A nanobody against a HIT domain-containing protein

Let's begin with a phenylalanine. It sat in a loop of our target, a HIT domain-containing protein from Bacteria candidate phyla, with nanobody side chains gathered around its ring.

Here is the target: MSAIEECPFCHADERKIKENDLAFVILSNPRKMKGHFLVVPKRHVEKPWELIDREVKAIFSLVFFVQKKVSEKLSVGCDVRQNYRPFLKQGRVKVDHVHYHIMPRDFEDELYTKIEYKEAEMFAELTPEERGEMEKVLS

And here is the starting nanobody: EVQLVESGGGQVETGGSLRLSCQASGSTSSIITTAWFRQRPGKEREFVATINFILDRITYGSSVKGRFTISRDNAKSTVYLQMNSLKPEDTAVYYCYARYNGKQSWGQGTQVTVSS

Co-folded model of the target and the binder:
């Protein structure tokens, strides 16, 4: 089986809620919360930097449309997240086909209370030496 | 537009109860979320409780969970905060918040004072 033949997002015709020429919207299943949408390019792409300009425009046209609708009609806020985690094997909760999560957010919601509640403990002050090292990475 | 009016604040002894009300007027059918925040003396405003009417979701701040209950009366466009087992650290100005059509409104606040 090729990666395309086994990819759930390459075979998502019945799930599409909205689409344009190069991208579409589905509901995540399994979902993290009620109202968890995905925006997905129609072409099978696994590295987000391999998206072409027309695909990026098509994707973010839908991303901002959905994010605006969610923020107006479902919740106070709305996160957009794209994950590139090649160290994880594809399964029910990880799909290699590029996709953008649209997640409704509210004050101290379930995602915060179960996962993010200790996020503040992760922050540290940035040193000048650390800044210099990271700047070299992007040069 | 949505306007919010809080009521029900006052003085109460430790261990007592109060019920705050937040009455909404204007475009009330467009409200998706109502929440309560409070500002304790010398502190920043902090989250207390929220109810999302579309997702049917209620959440509470950790300091009030189990003691406070948020509820609604759609016929009166009113959201309530039942505050039980009150402590001196619950002394604060309590603010009502509403989210509607990508906009938000705050009430003017109501003072709650819990004496020891």
């Amino acid at each position: 089986m090729s990666a395309i033949e086994e990819c759930p997002f390459c075979h998502a015709d019945e799930r599409k809620i909205k689409e344009n020429d190069l991208a579409f919207v589905i509901l995540s299943n399994p979902r993290k919360m009620k109202g968890h949408f995905l925006v997905v390019p129609k072409r099978h792409v696994e590295k987000p930097w391999e998206l072409i300009d027309r695909e990026v425009k098509a994707i973010f046209s839908l991303v901002f449309f959905v994010q605006k609708k969610v923020s107006e009609k479902l919740s106070v806020g709305c996160d957009v997240r794209q994950n590139y985690r090649p160290f994880l094997k594809q399964g029910r909760v990880k799909v290699d086909h590029v996709h953008y999560h649209i997640m409704p957010r509210d004050f101290e919601d379930e995602l915060y209370t179960k996962i993010e509640y200790k996020e503040a403990e992760m922050f540290a002050e940035l040193t000048p030496e650390e800044r210099g090292e990271m700047e070299k990475v992007l040069s | 537009e949505v306007q919010l009016v809080e009521s029900g604040g006052g003085q109460v002894e430790t261990g007592g109860s109060l019920r705050l009300s937040c009455q909404a007027s204007g475009s009330t059918s467009s409200i998706i979320t109502t929440a309560w925040f409070r500002q304790r003396p010398g502190k920043e405003r902090e989250f207390v409780a929220t109810i999302n009417f579309i997702l049917d979701r209620i959440t509470y701040g950790s300091s009030v969970k189990g003691r406070f209950t948020i509820s609604r009366d759609n016929a009166k466009s009113t959201v309530y905060l039942q505050m039980n087992s009150l402590k001196p650290e619950d002394t604060a100005v309590y603010y009502c918040y509403a989210r509607y059509n990508g906009k938000q409104s705050w009430g003017q606040g109501t003072q709650v004072t819990v004496s020891s």

Nothing was measured: the structures were computed, and the effect of each mutation was inferred from them. Numbering runs sequentially along each chain, not by an antibody scheme.

That phenylalanine was the target's F107, and the binder's A35, F37, F47, T50 and Y97 packed against it. Nearby, the binder's CDR loops met the target's helical S71 to L74, followed by S75 and V76. Each mutant was built on the best design so far, which I'll call the working design.

We start with T33V in CDR1, whose predicted affinity rose above that of the starting nanobody. Both side chains packed on the target's V76. Valine has threonine's shape with a methyl replacing the hydroxyl, which presumably suited this nonpolar neighbor. This became the working design.

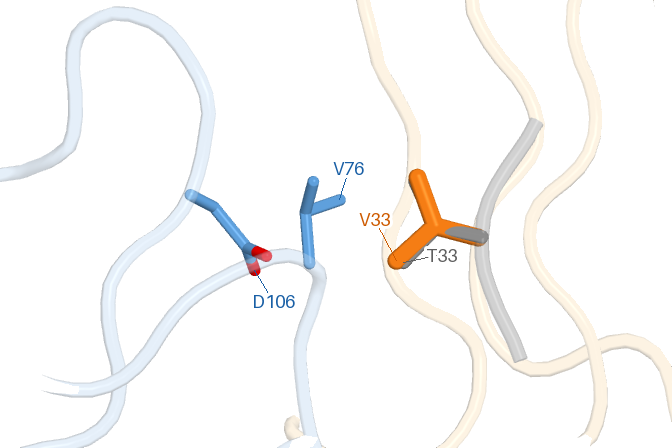
T33V beside the target's V76 and D106, with the old side chain gray, the new one orange and target residues blue. Here and below, any dashes link polar atoms that lie close in one sampled model; the text counts only contacts that most of the models share.

Next door, predicted binding after I32V was on par with the working design. Isoleucine had touched the target's K73, L74 and S75, and the shorter valine gave up S75, apparently at little cost. Isoleucine stayed.

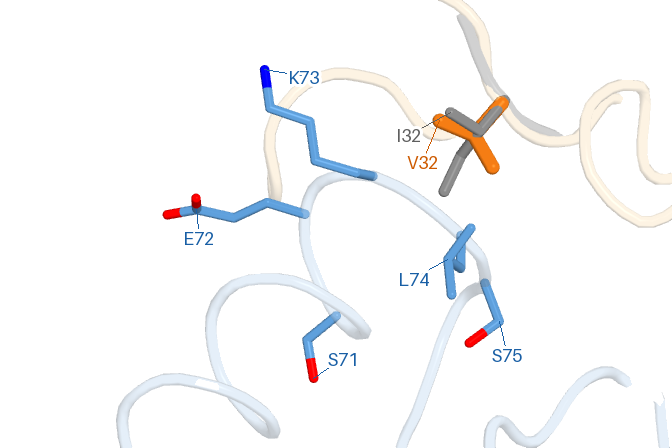
I32V with the target's S71 to S75.

In CDR2, I54W had a strongly detrimental effect on computed affinity. Isoleucine had rested on the target's L74, whereas tryptophan only grazed K73 and L74. The broad, rigid ring may have fitted poorly there.

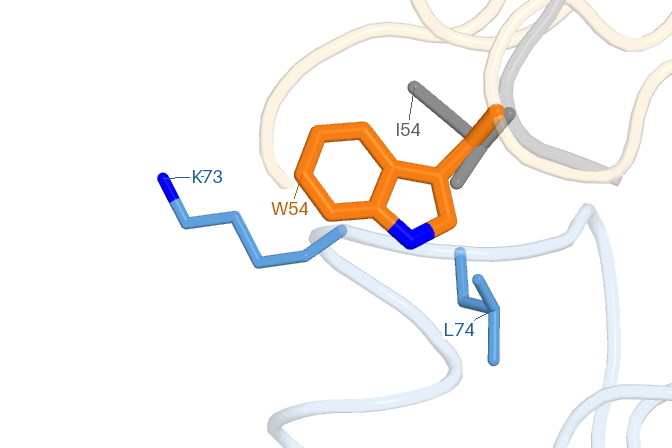
I54W with the target's K73 and L74.

With N52D, I54F and L55I together in CDR2, modelled affinity sank far below the working design's, and the binder could not be placed reliably. N52 had hydrogen-bonded to the target's L74 backbone and D106, I54 had packed on L74, and L55 on K34 and L74. Aspartate might repel D106, though any of the three could have been responsible.

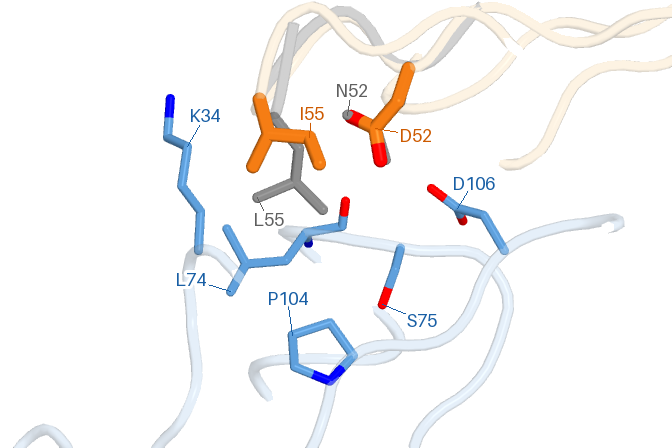
L55I and N52D, laid onto the earlier design's pose, with the target's K34, L74 and D106.

Binding after T50R, R99Q and N101A was predicted to be far worse, with no dependable pose. In CDR2, T50 had lain against the target's F107. In CDR3, R99 had packed on V76 and hydrogen-bonded to the S71 and V76 backbones, while N101 had brushed E72 and K73. A long, charged arginine might have crowded F107, but it wasn't tested alone.

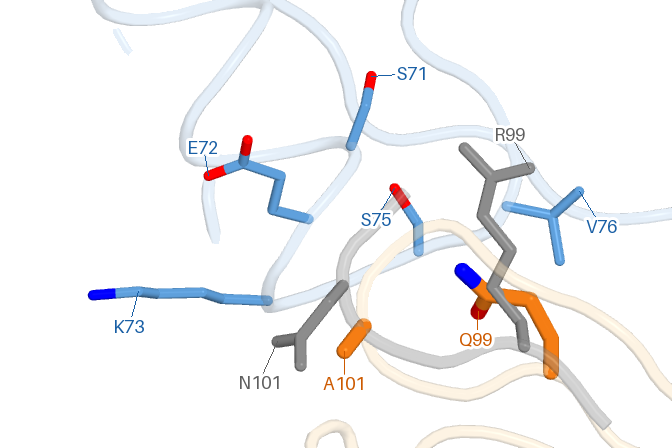
R99Q and N101A with the target's S71, E72, K73 and V76.

The computed effect of V33T, I54G and R99Y was detrimental. The restored threonine still met the target's V76, but glycine scarcely reached L74. Tyrosine packed on S71, S75 and V76, keeping the hydrogen bond to S71 and losing the one to V76. The binder's A35 and T50 also left F107, and its D56 lost a salt bridge to the target's K34. Undoing T33V probably contributed.

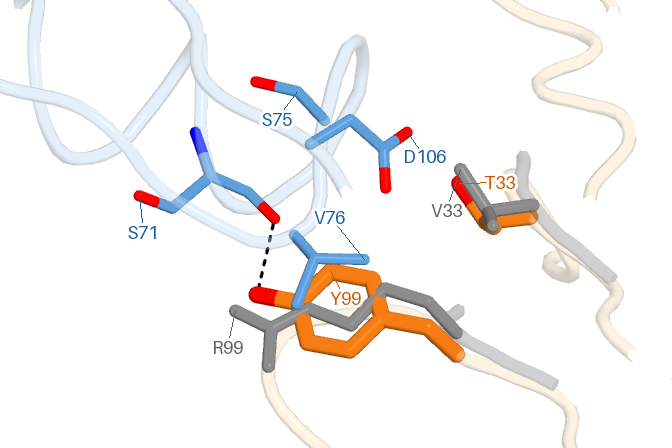
R99Y and V33T with the target's S71, S75, V76 and D106.

The A35G mutant's predicted affinity stayed about level. Without its methyl, this CDR1 position lost the target's F107, while the binder's T50 slipped off F107 and I54 off L74. The contacts don't explain why this cost so little. Alanine stayed.

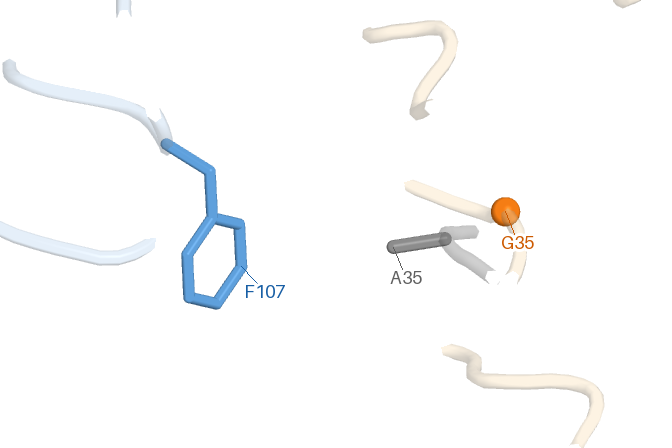
A35G with the target's F107.

Modelled binding after I54W, R57N and G102S was far worse than the working design's. This time tryptophan did pack on the target's L74. In CDR2, asparagine lost R57's faint contact with D109, and in CDR3, serine skimmed S71 and E72 as glycine had. Tryptophan was the likely cause, given its result alone, so simply touching L74 seemed insufficient.

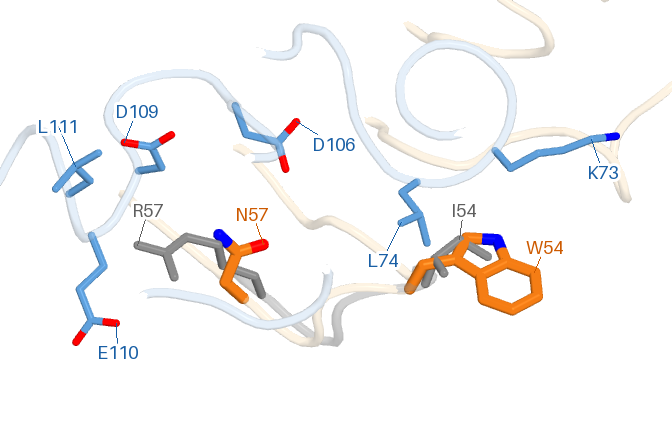
I54W and R57N with target residues including K73, L74, D106 and D109.

On its own, R99V was detrimental to predicted affinity. Valine still packed on the target's V76, but its hydrocarbon side chain could not replace arginine's hydrogen bonds to the S71 and V76 backbones. The binder's D56 also lost its salt bridge. Packing alone appeared not to be enough at 99.

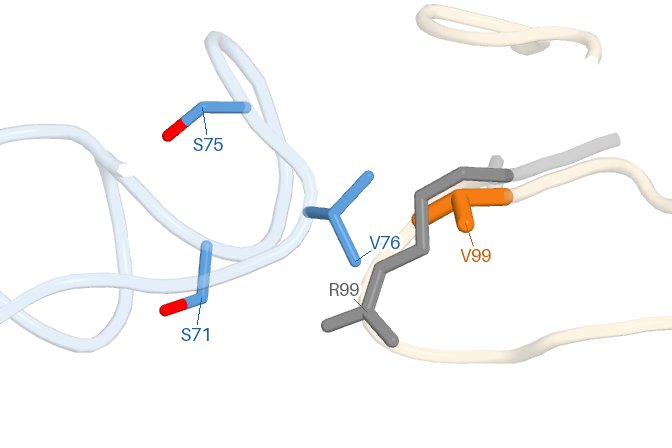
R99V with the target's S71, S75 and V76.

With I32P, R57L and G102A, computed affinity fell below the working design's. Proline kept the target's K73 and L74 but lost S75, leucine packed on D106, and alanine on E72. The binder's V33 gained S75 and its N101 a backbone hydrogen bond to E72, while A35 left F107. Perhaps proline strained CDR1, or leucine suited the acidic D106 poorly; the contacts don't settle it.

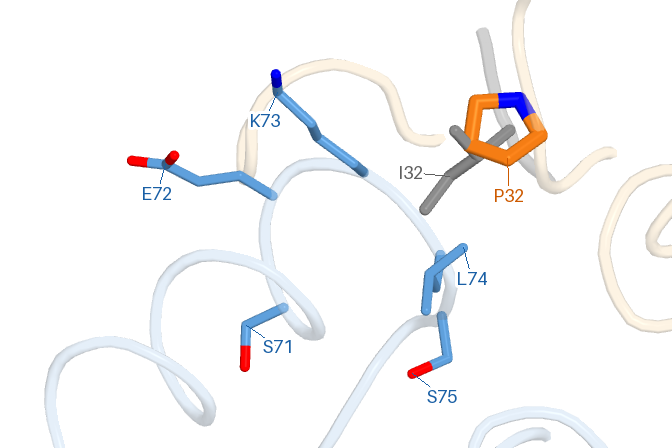
I32P with the target's S71 to S75.

Binding after I32V, L55F and R99H was predicted to be better. Valine again gave up the target's S75. Phenylalanine kept leucine's contacts with K34 and L74 and also reached P104, a natural partner for an aromatic ring. Histidine packed on V76 and hydrogen-bonded to the backbones of S71 and S75, the latter replacing V76. The binder's D56 lost its salt bridge, which was evidently dispensable here. Since I32V alone had been neutral, the gain plausibly came from 55, 99 or both. All three mutations entered the working design.

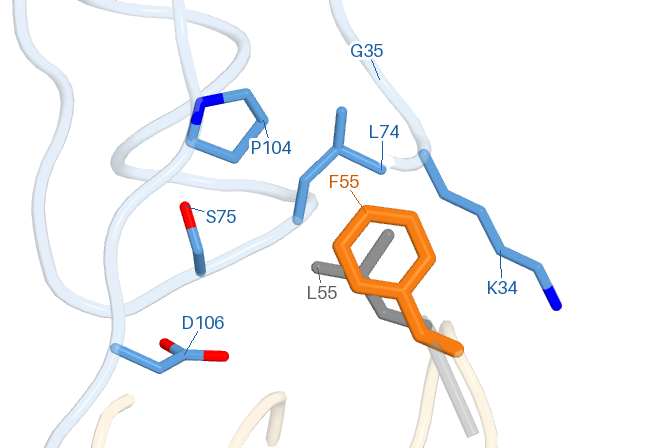
L55F with target residues including K34, L74 and P104.

The predicted effect of V32F, N52R and G102A was severely detrimental, leaving no trustworthy pose. V32 had packed on the target's K73 and L74, N52 had hydrogen-bonded to L74 and D106, and G102 had lain lightly against S71 and E72. Arginine could in principle pair with D106, but it, or the phenylalanine, may have been too large.

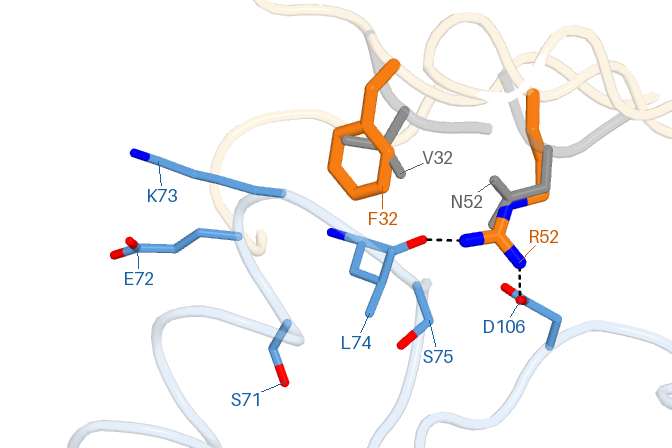
V32F and N52R with the target's K73, L74 and D106 among others.

The modelled affinity of the T59V, Y97R and N101Y mutant dropped far below the working design's, and its placement was uncertain. T59 in CDR2 had hydrogen-bonded to the target's F107 backbone, and Y97 in CDR3 had packed on that residue. N101 had by now been hydrogen-bonding to K73 and, backbone to backbone, to E72. Valine lacks threonine's hydroxyl, arginine put charge beside a nonpolar ring, and tyrosine added bulk; any might have mattered.

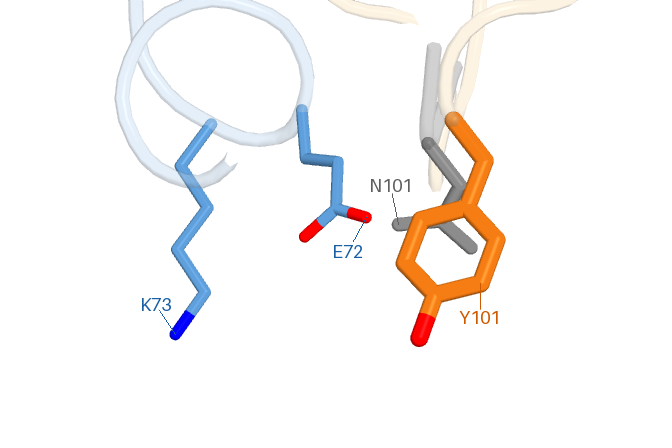
N101Y with the target's E72 and K73.

Computed binding after N52F, N101F and G102Y was much worse, again without a reliable pose. Large rings replaced a glycine near the target's S71 and E72 and two asparagines that had bonded to L74, D106, E72 and K73. Crowding and lost hydrogen bonds were both plausible causes.

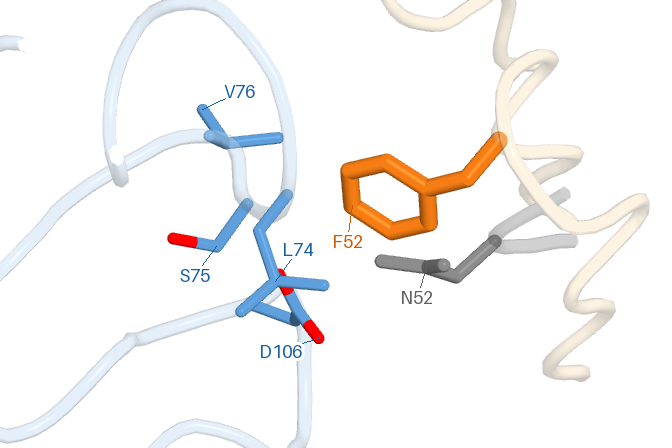
N52F with the target's L74, S75, V76 and D106.

Together, V33I, I54M and Y97F had a detrimental effect on predicted affinity. Isoleucine added the target's S75 to its V76 contact, methionine still met L74, and phenylalanine still met F107. The contacts offer no explanation, though methionine's flexibility or the missing tyrosine hydroxyl might have played a part.

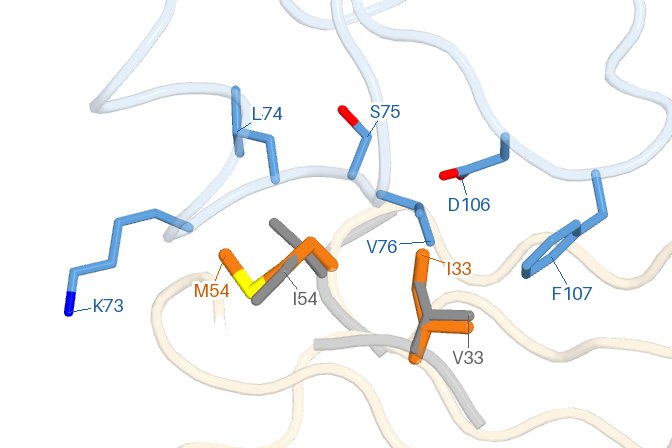
V33I and I54M with target residues including L74, S75 and V76.

The Q104D mutant's affinity was expected to stay level. Neither side chain at this CDR3 position held a lasting contact with the target, so the new charge presumably had nothing to act on. Glutamine stayed.

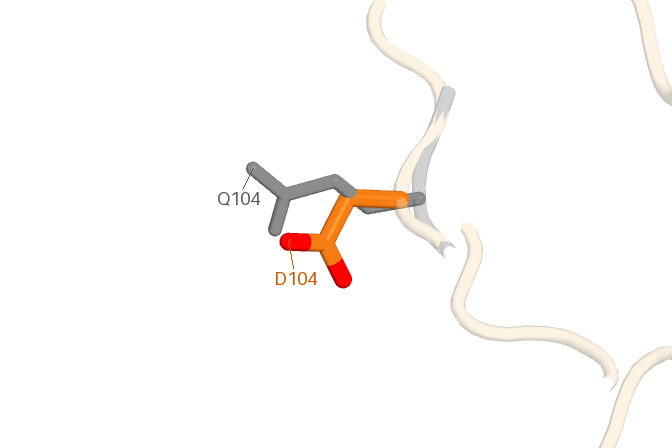
Q104D, with no target residue close enough to draw.

Predicted binding after T28V in CDR1 was on par with the working design. This was the same swap as at 33, but here neither residue engaged the target, and threonine stayed.

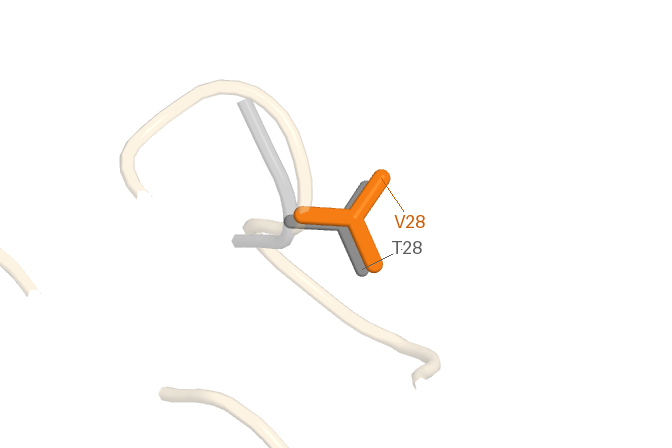
T28V, with no target residue near enough to show.

So the best design carried I32V, T33V, L55F and R99H. It was predicted to bind far better than the start, with a moderately confident interface.

Here is its sequence: EVQLVESGGGQVETGGSLRLSCQASGSTSSIVVTAWFRQRPGKEREFVATINFIFDRITYGSSVKGRFTISRDNAKSTVYLQMNSLKPEDTAVYYCYAHYNGKQSWGQGTQVTVSS

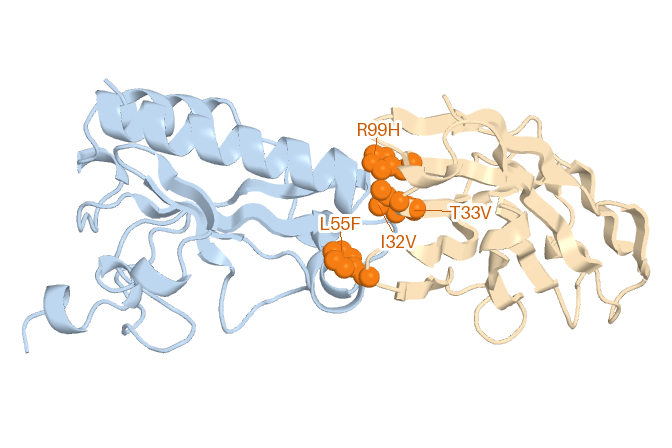
The final complex, with the target pale blue, the binder pale orange and side chains that differ from the start as orange spheres.

What, then, did this target want? Around its F107, the predictions favored keeping the binder's aromatic F37, F47 and Y97, with a small residue at 35 and T59 bonding to the backbone. Against the target's L74 and V76, they favored compact, branched, nonpolar side chains: valine at 33, valine or isoleucine at 32, and isoleucine at 54. A ring at 55 could reach the target's P104, and histidine at 99 combined packing with backbone hydrogen bonds, though these two were only tested together.

The favored design also kept the binder's N52 bonding to the target's L74 and D106, R57 in a salt bridge with D106, and N101 bonding to E72 and K73. Every mutant that altered 52 or 101 lost its pose, always with other mutations present. The predictions argued most directly against tryptophan at 54 and valine at 99, and more tentatively against bulk at 52 and 101 or arginine beside the target's F107.